Variations on a minibinder for an Immunity protein 30 domain

The target is an Immunity protein 30 domain-containing protein from the Terrabacteria group, with the sequence: MMELEEIIKTMENKIESDDFEVVMTDCMETVESDYNELSSVEPLLQMIERHPLTSFGSPGPIVHFVETFYKKGYEEKLISSLKRMPTVHTVWMLHRIINGTEHPEHYLSILKQISEDESYQKEIRDMALEFLSIHE

The starting design is an 87-residue minibinder: LKLARYYFRPNLSIDELIEIYLMAKALEKHGYENNLDVLEAKRQAVRRAKALLANPELSGSDNYSTWEEVEAEMEEYDDEYGEEAAQ

Modelled complex:
Amino acid sequence: MMELEEIIKTMENKIESDDFEVVMTDCMETVESDYNELSSVEPLLQMIERHPLTSFGSPGPIVHFVETFYKKGYEEKLISSLKRMPTVHTVWMLHRIINGTEHPEHYLSILKQISEDESYQKEIRDMALEFLSIHE
Amino acid sequence: LKLARYYFRPNLSIDELIEIYLMAKALEKHGYENNLDVLEAKRQAVRRAKALLANPELSGSDNYSTWEEVEAEMEEYDDEYGEEAAQ
């Protein structure tokens, strides 16, 4: 049985390959089978943080997996990830949480902070701005 | 059921948006209340329907003038769609 970190490294090494979607799906099936627990969320988010402009699907198997912990600890892990390094993918994941809550004020403030931080790449800031406009 | 793909299409009619909303509500009732695809479909169907109703030239519907009218009718159908969508 592969360790979780080895599974993550396997799909990370394939990000630029033509078969990435297939490799990612296969790897995430193993994570769902062998590592179906909240503690698996942060290493997956940390991999995404290393690739700030990469799309991991629409939304893809990583997002579907971590979102099974929605209202069970996922939100805190996502906020911590966004504080370390926002990405186009994790900004989009925050937008999805906003759709699911009656009290979006805190999450909207995070999008605003990201959109205003000139140290982040333009693509990330623009994504945050776009989602702010959707939720006004 | 390919709910998420439906609601991302541009140019959905008011009637199509209402159907997406009803399907999302039914899925919530049948164990998908924390599924973010379902919650996104529900929220965005309402948002887009409100935008269409605010612009009568675009809506194409004579049956509804406000979202409140749509929502009142949706409460009547909620149980019926829930069983069909969950099957």

Every structure and every effect on binding described here is a computational prediction, not a measurement.

The site on the target is mostly helical, and the binder meets it chiefly with its third helix. Binder Leu36 lies against target Tyr70 and Ile97, while the binder's acidic Asp37 and Glu40 face the positive charge of target Arg96. Farther along, binder Leu39 and Arg43 rest on target Gly100 and Asn99, respectively. Just before the helix, binder Asn34 reaches target Tyr70 and Lys71. We compare each mutant with the working design, meaning the best so far, which at first is the starting sequence.

Begin with binder Glu40, which hydrogen-bonds to target His95, forms a salt bridge with Arg96 and leans on Asn99. Does Glu40→Asp impair binding of this binder to the target?

Result: Yes, predicted binding is impaired, and Glu40 stays. The mutant cannot be placed on the target with confidence. Aspartate keeps the charge but is one carbon shorter, a reach that may suit this particular version of the binder less well.

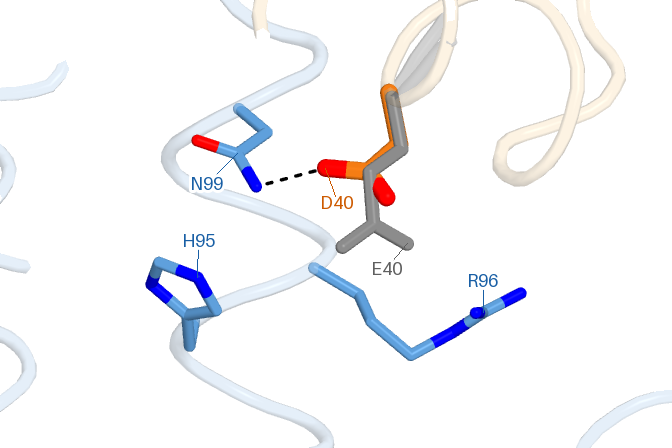
Binder Glu40→Asp with target His95, Arg96 and Asn99, showing the old side chain in gray, the new one in orange and target residues in blue. Throughout, dashed lines are the polar contacts of just the one model drawn; only those that persist from model to model count as bonds in the text.

One helical turn back, binder Asp37 hydrogen-bonds to target His64 and pairs its charge with Arg96. With Asp37→Asn, is binding to the target tightened or loosened?

Result: Loosened, by the look of the prediction, so we set the mutation aside. No dependable bound arrangement emerges. Asparagine has nearly the same shape but is neutral, which suggests that the charge matters.

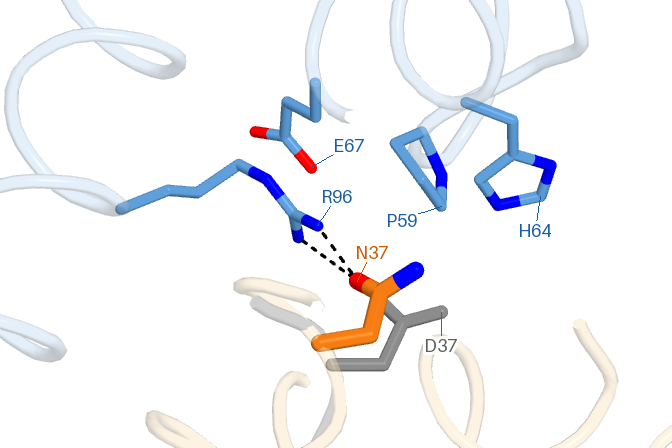
Binder Asp37→Asn with target Pro59, His64, Glu67 and Arg96.

Stay with that aspartate and its target partners, His64 and Arg96. Is binding impaired by Asp37→Lys?

Result: Yes, it is computed to be impaired, and Asp37 remains. The mutant's placement is uncertain, but a long, positive lysine would presumably forfeit the salt bridge and be repelled by target Arg96.

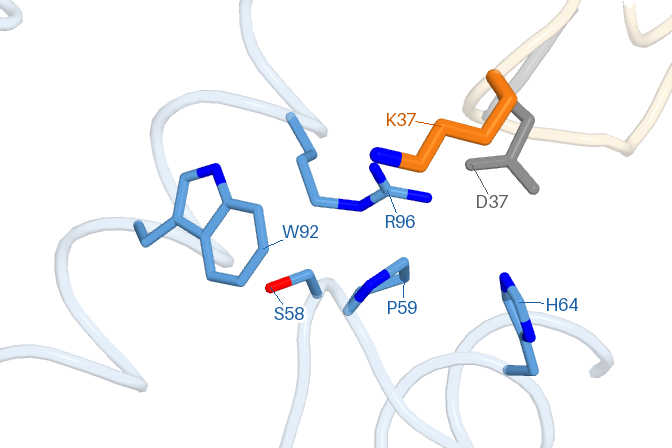
Binder Asp37→Lys, laid onto the earlier design's pose, with target Ser58, Pro59, His64, Trp92 and Arg96.

Binder Gln44, also in the third helix, only grazes target His95, Asn99 and Ile134. Would Gln44→Thr likely compromise the hold of the binder on the target?

Result: Unlikely; the hold is predicted to tighten, and this mutant becomes the working design. Thr44 has no lasting contact with the target. Binder Glu40 gains a hydrogen bond to target Trp92 but stops leaning on Asn99, and binder Leu39 leaves target Gly100. Any benefit seems indirect, perhaps through a change in how the helix sits.

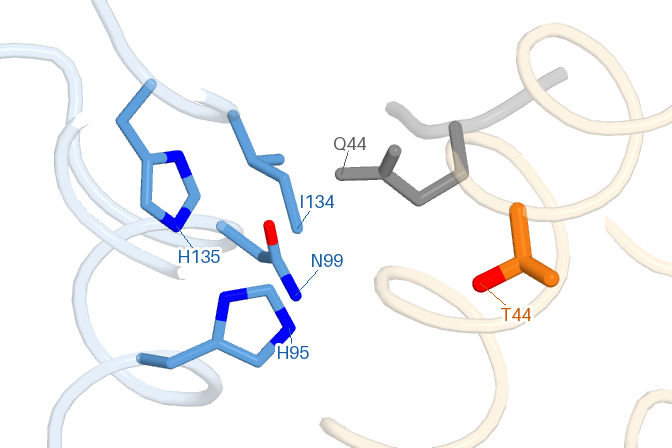
Binder Gln44→Thr with target His95, Asn99, Ile134 and His135.

Over in the binder's first helix, Ala4 just brushes target Ser58. Does Ala4→Asn impair binding to the target?

Result: No; modelled binding is left about where it was, and we keep Ala4. The asparagine finds no regular partner on the target, which probably explains the indifference.

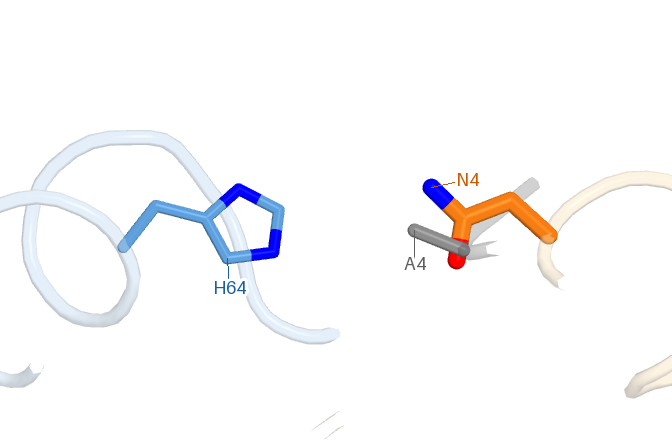
Binder Ala4→Asn with target His64.

Now take the binder's loop residue Asn34, which rests against target Tyr70 and Lys71 and hydrogen-bonds to the lysine. With Asn34→Asp, is binding tightened or loosened?

Result: Seemingly neither, as computed, so Asn34 stays. Aspartate touches the same residues and trades the hydrogen bond for a salt bridge with target Lys71. A charge pair must compete with water, so it may be worth no more here than the neutral bond.

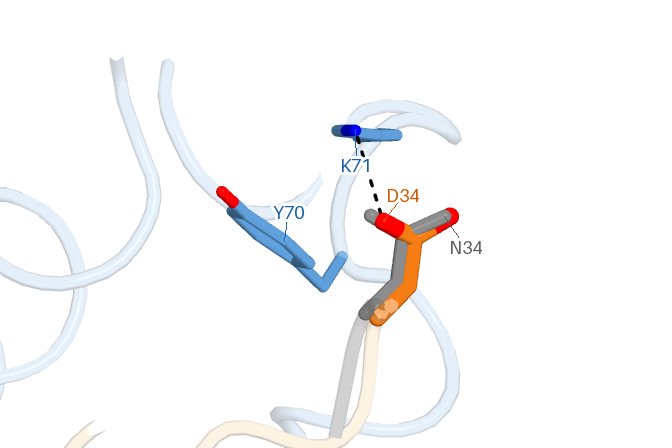
Binder Asn34→Asp with target Tyr70 and Lys71.

In the working design, binder Glu40 hydrogen-bonds to target Trp92 and His95 and keeps its salt bridge with Arg96. Is binding impaired by Glu40→Met?

Result: Yes, the prediction has it severely impaired, and the mutation is dropped. There is no trustworthy complex to inspect. Methionine is similarly long and flexible, but it likely cannot replace a carboxylate among these hydrogen-bond donors.

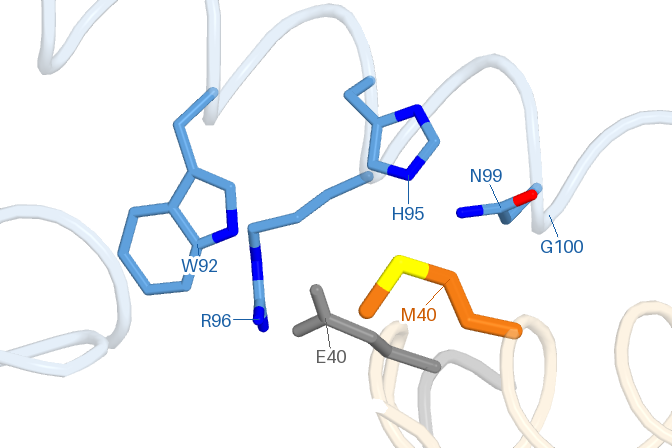
Binder Glu40→Met with target Trp92, His95, Arg96, Asn99 and Gly100.

Binder Leu36, early in the third helix, nestles among target Glu67, Tyr70, Arg96 and Ile97. Would Leu36→Pro likely compromise the binder's hold?

Result: Yes, the modelled hold is badly compromised, so Leu36 is retained. The mutant finds no convincing seat. Proline removes much of the nonpolar surface and restricts the backbone, and either effect could be responsible.

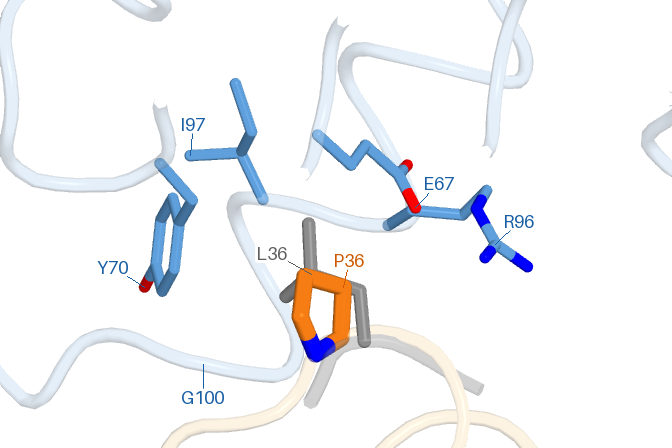
Binder Leu36→Pro, laid onto the earlier design's pose, with target Glu67, Tyr70, Arg96, Ile97 and Gly100.

Return to binder Glu40 and its polar bonds to target Trp92, His95 and Arg96. Does Glu40→Tyr impair binding to the target?

Result: Yes, predicted binding is greatly impaired, and the working design is unchanged. How this mutant would sit is unclear. Tyrosine can hydrogen-bond, but its bulk and lack of charge probably make it a poor partner for target Arg96.

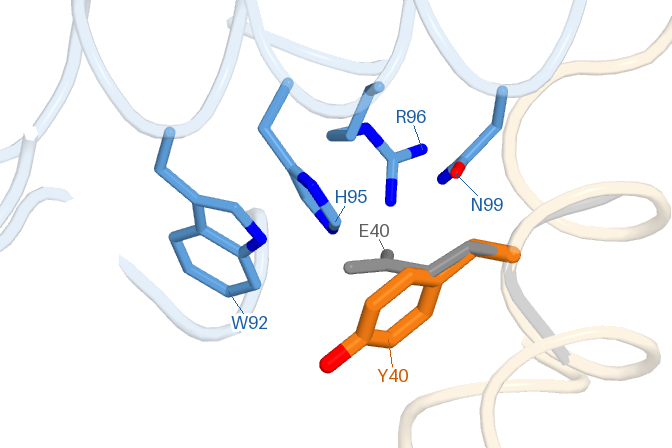
Binder Glu40→Tyr, laid onto the earlier design's pose, with target Trp92, His95, Arg96 and Asn99.

Binder Phe8, in the first helix, makes only glancing contact with Ser58 in a target loop. With Phe8→Gln, is binding tightened or loosened?

Result: Tightened, going by the prediction, and Gln8 joins the working design. Its amide hydrogen-bonds to the backbone of target Ser58. A phenyl ring cannot make that bond, so this is a plausible source of the gain.

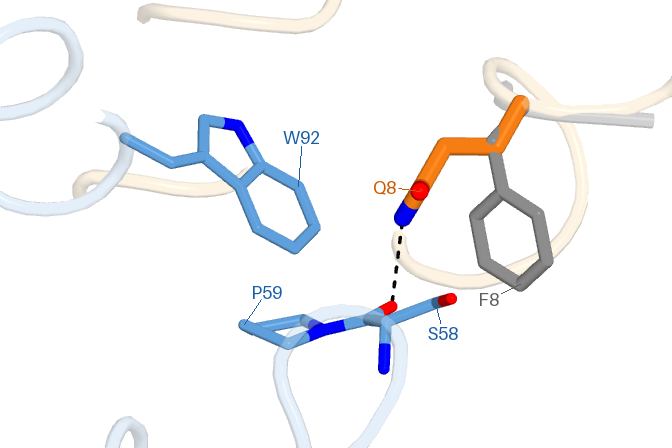
Binder Phe8→Gln with target Ser58, Pro59 and Trp92.

Farther down the third helix, binder Arg47 lies against target Ile134. Is binding impaired by Arg47→Gln?

Result: Not at all; computed binding is enhanced, and we carry Gln47 forward. It still touches target Ile134, while binder Leu39 now meets target Asn99, and binder Arg43 reaches target Ile134 and His135. The shorter, neutral side chain may let its neighbours settle closer.

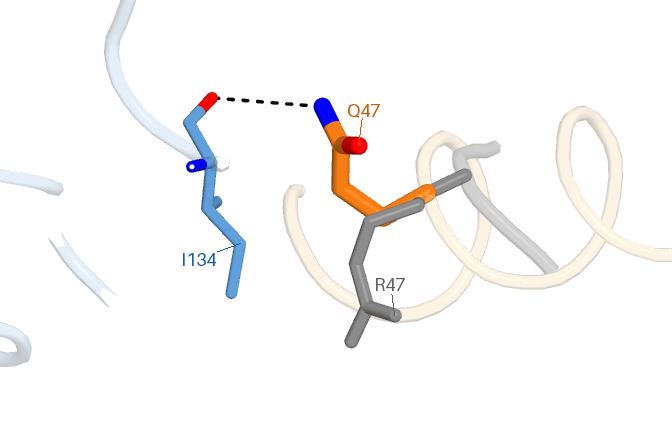
Binder Arg47→Gln with target Ile134.

Binder Glu40 now lies against target Trp92, His95 and Arg96, with a hydrogen bond to the tryptophan and a salt bridge to the arginine. Would Glu40→Asp likely compromise the hold of this working design?

Result: Unlikely; the hold is expected to tighten, and Asp40 is adopted. It keeps the salt bridge and hydrogen-bonds to target Asn99 in place of Trp92. Binder Gln47 also gains a hydrogen bond to target Asn99, and binder Leu39 returns to target Gly100. In exchange, binder Gln8, Asn34 and Leu36 lose their packing against target Ser58, Tyr70 and Arg96, respectively.

Recall that this same mutation fares worse in the starting design. The intervening changes at binder positions 8, 44 and 47 may seat the helix so that a shorter acid fits, though we cannot single out any one of them.

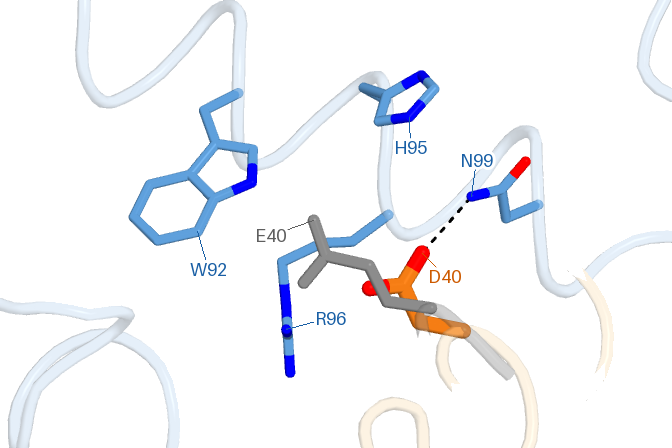
Binder Glu40→Asp with target Trp92, His95, Arg96 and Asn99.

Back in the loop, binder Asn34 retains its hydrogen bond to target Lys71. Does Asn34→Trp impair binding to the target?

Result: Yes, modelled binding is sharply impaired, and we keep Asn34. No reliable placement is found. Since aspartate is tolerated here, the large ring may crowd the target or disturb a loop shape that favors small polar residues.

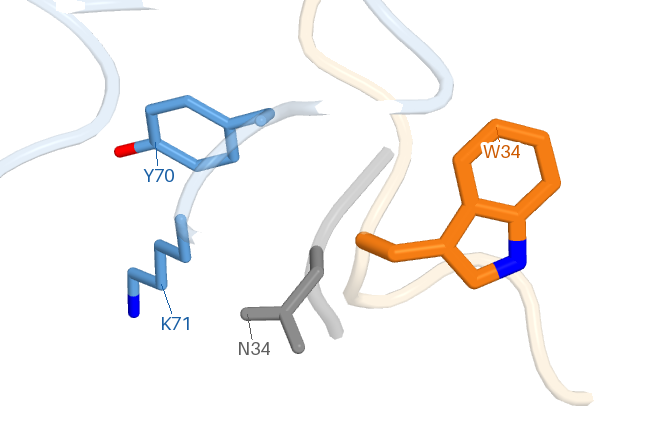
Binder Asn34→Trp with target Tyr70 and Lys71.

Binder Ala85 sits in the fifth helix and has no persistent contact with the target. With Ala85→Glu, is binding tightened or loosened?

Result: Seemingly neither, in the prediction, and Ala85 stays. Glutamate does not engage the target either, and is presumably too far away for its charge to matter.

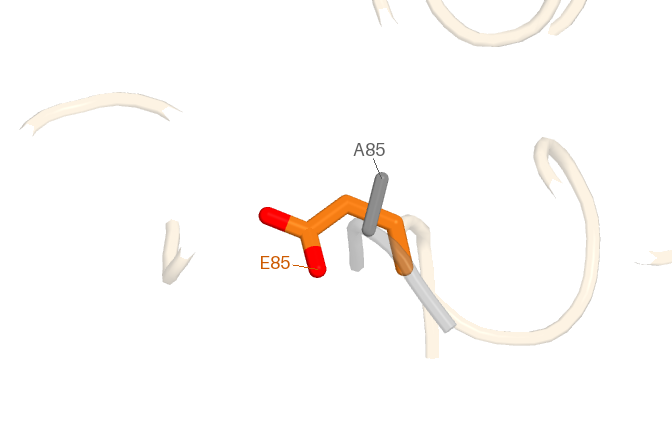
Binder Ala85→Glu, with no target residue close enough to be drawn.

On the third helix, binder Arg43 rests against target Asn99. Is binding impaired by Arg43→Ser?

Result: Not at all; predicted binding is enhanced, and Ser43 enters the working design. It keeps the contact with target Asn99 and adds a hydrogen bond to that residue's backbone. A short side chain bearing a hydroxyl probably suits this close approach better than a long, mobile one.

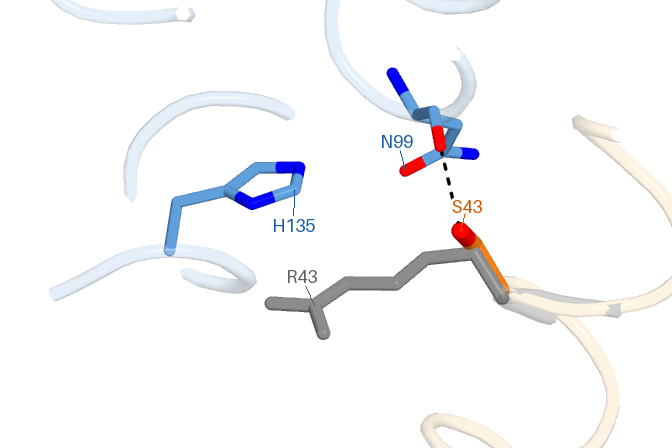
Binder Arg43→Ser with target Asn99 and His135.

A turn away, binder Gln47 hydrogen-bonds to target Asn99 and touches Ile134. Would Gln47→Phe likely compromise the binder's hold?

Result: Yes, the computed hold is heavily compromised, so Gln47 remains. Phenylalanine still meets target Ile134 but cannot hydrogen-bond to Asn99, and binder Asp40 and Ser43 lose their bonds to that residue too. Binder Leu39 shifts from target Gly100 to Asn99, while binder Gln8 and Leu36 regain packing against target Ser58 and Arg96. That packing apparently cannot repay the loss of the polar network.

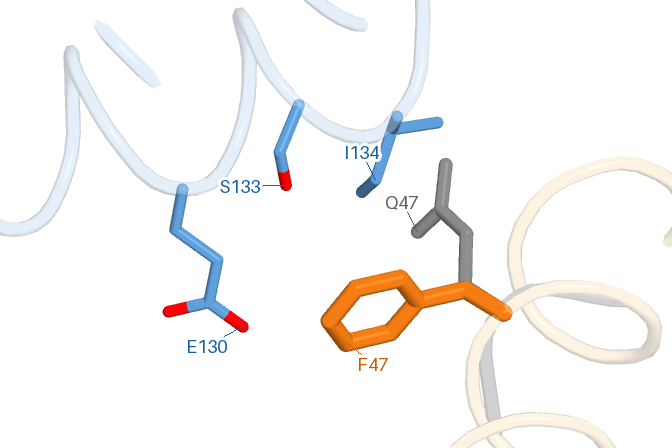
Binder Gln47→Phe, with the old binder laid onto the new pose, beside target Glu130, Ser133 and Ile134.

The best design of the series carries Phe8→Gln, Glu40→Asp, Arg43→Ser, Gln44→Thr and Arg47→Gln. Its interface is modelled with confidence, and its predicted binding is far better than that of the start.

Its sequence is: LKLARYYQRPNLSIDELIEIYLMAKALEKHGYENNLDVLDAKSTAVQRAKALLANPELSGSDNYSTWEEVEAEMEEYDDEYGEEAAQ

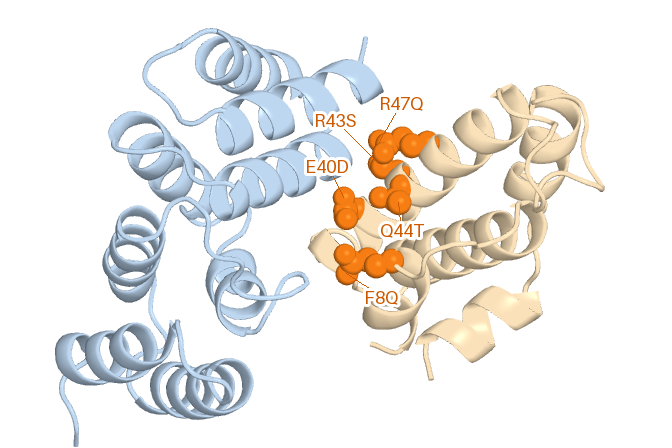
The whole final complex, with the target in pale blue, the binder in pale orange and side chains that differ from the start as orange spheres.

So what does this target want from a binder? The predictions favor a helix that sets leucine at position 36 against target Glu67, Tyr70 and Ile97, and offers acids at 37 and 40 to target Arg96. Binder Asp37 also bonds to target His64, and is preferred to asparagine or lysine despite the like charge of target Glu67 nearby. The better length for the acid at 40 depends on the rest of the binder: glutamate at the start, aspartate in the best design.

The predictions also favor modest polar side chains around target Asn99, namely binder Asp40, Ser43 and Gln47, with threonine at 44 apparently helping indirectly. At the edges, they favor binder Gln8 for the backbone of target Ser58, and asparagine or aspartate at 34 for target Lys71. Binder Tyr7 hydrogen-bonds to target Arg96 in the final model, though no mutant tests its importance.

What the predictions disfavor in the binder is losing the negative charge at 37 or 40, putting proline at 36, or placing a large aromatic ring at 34, 40 or 47.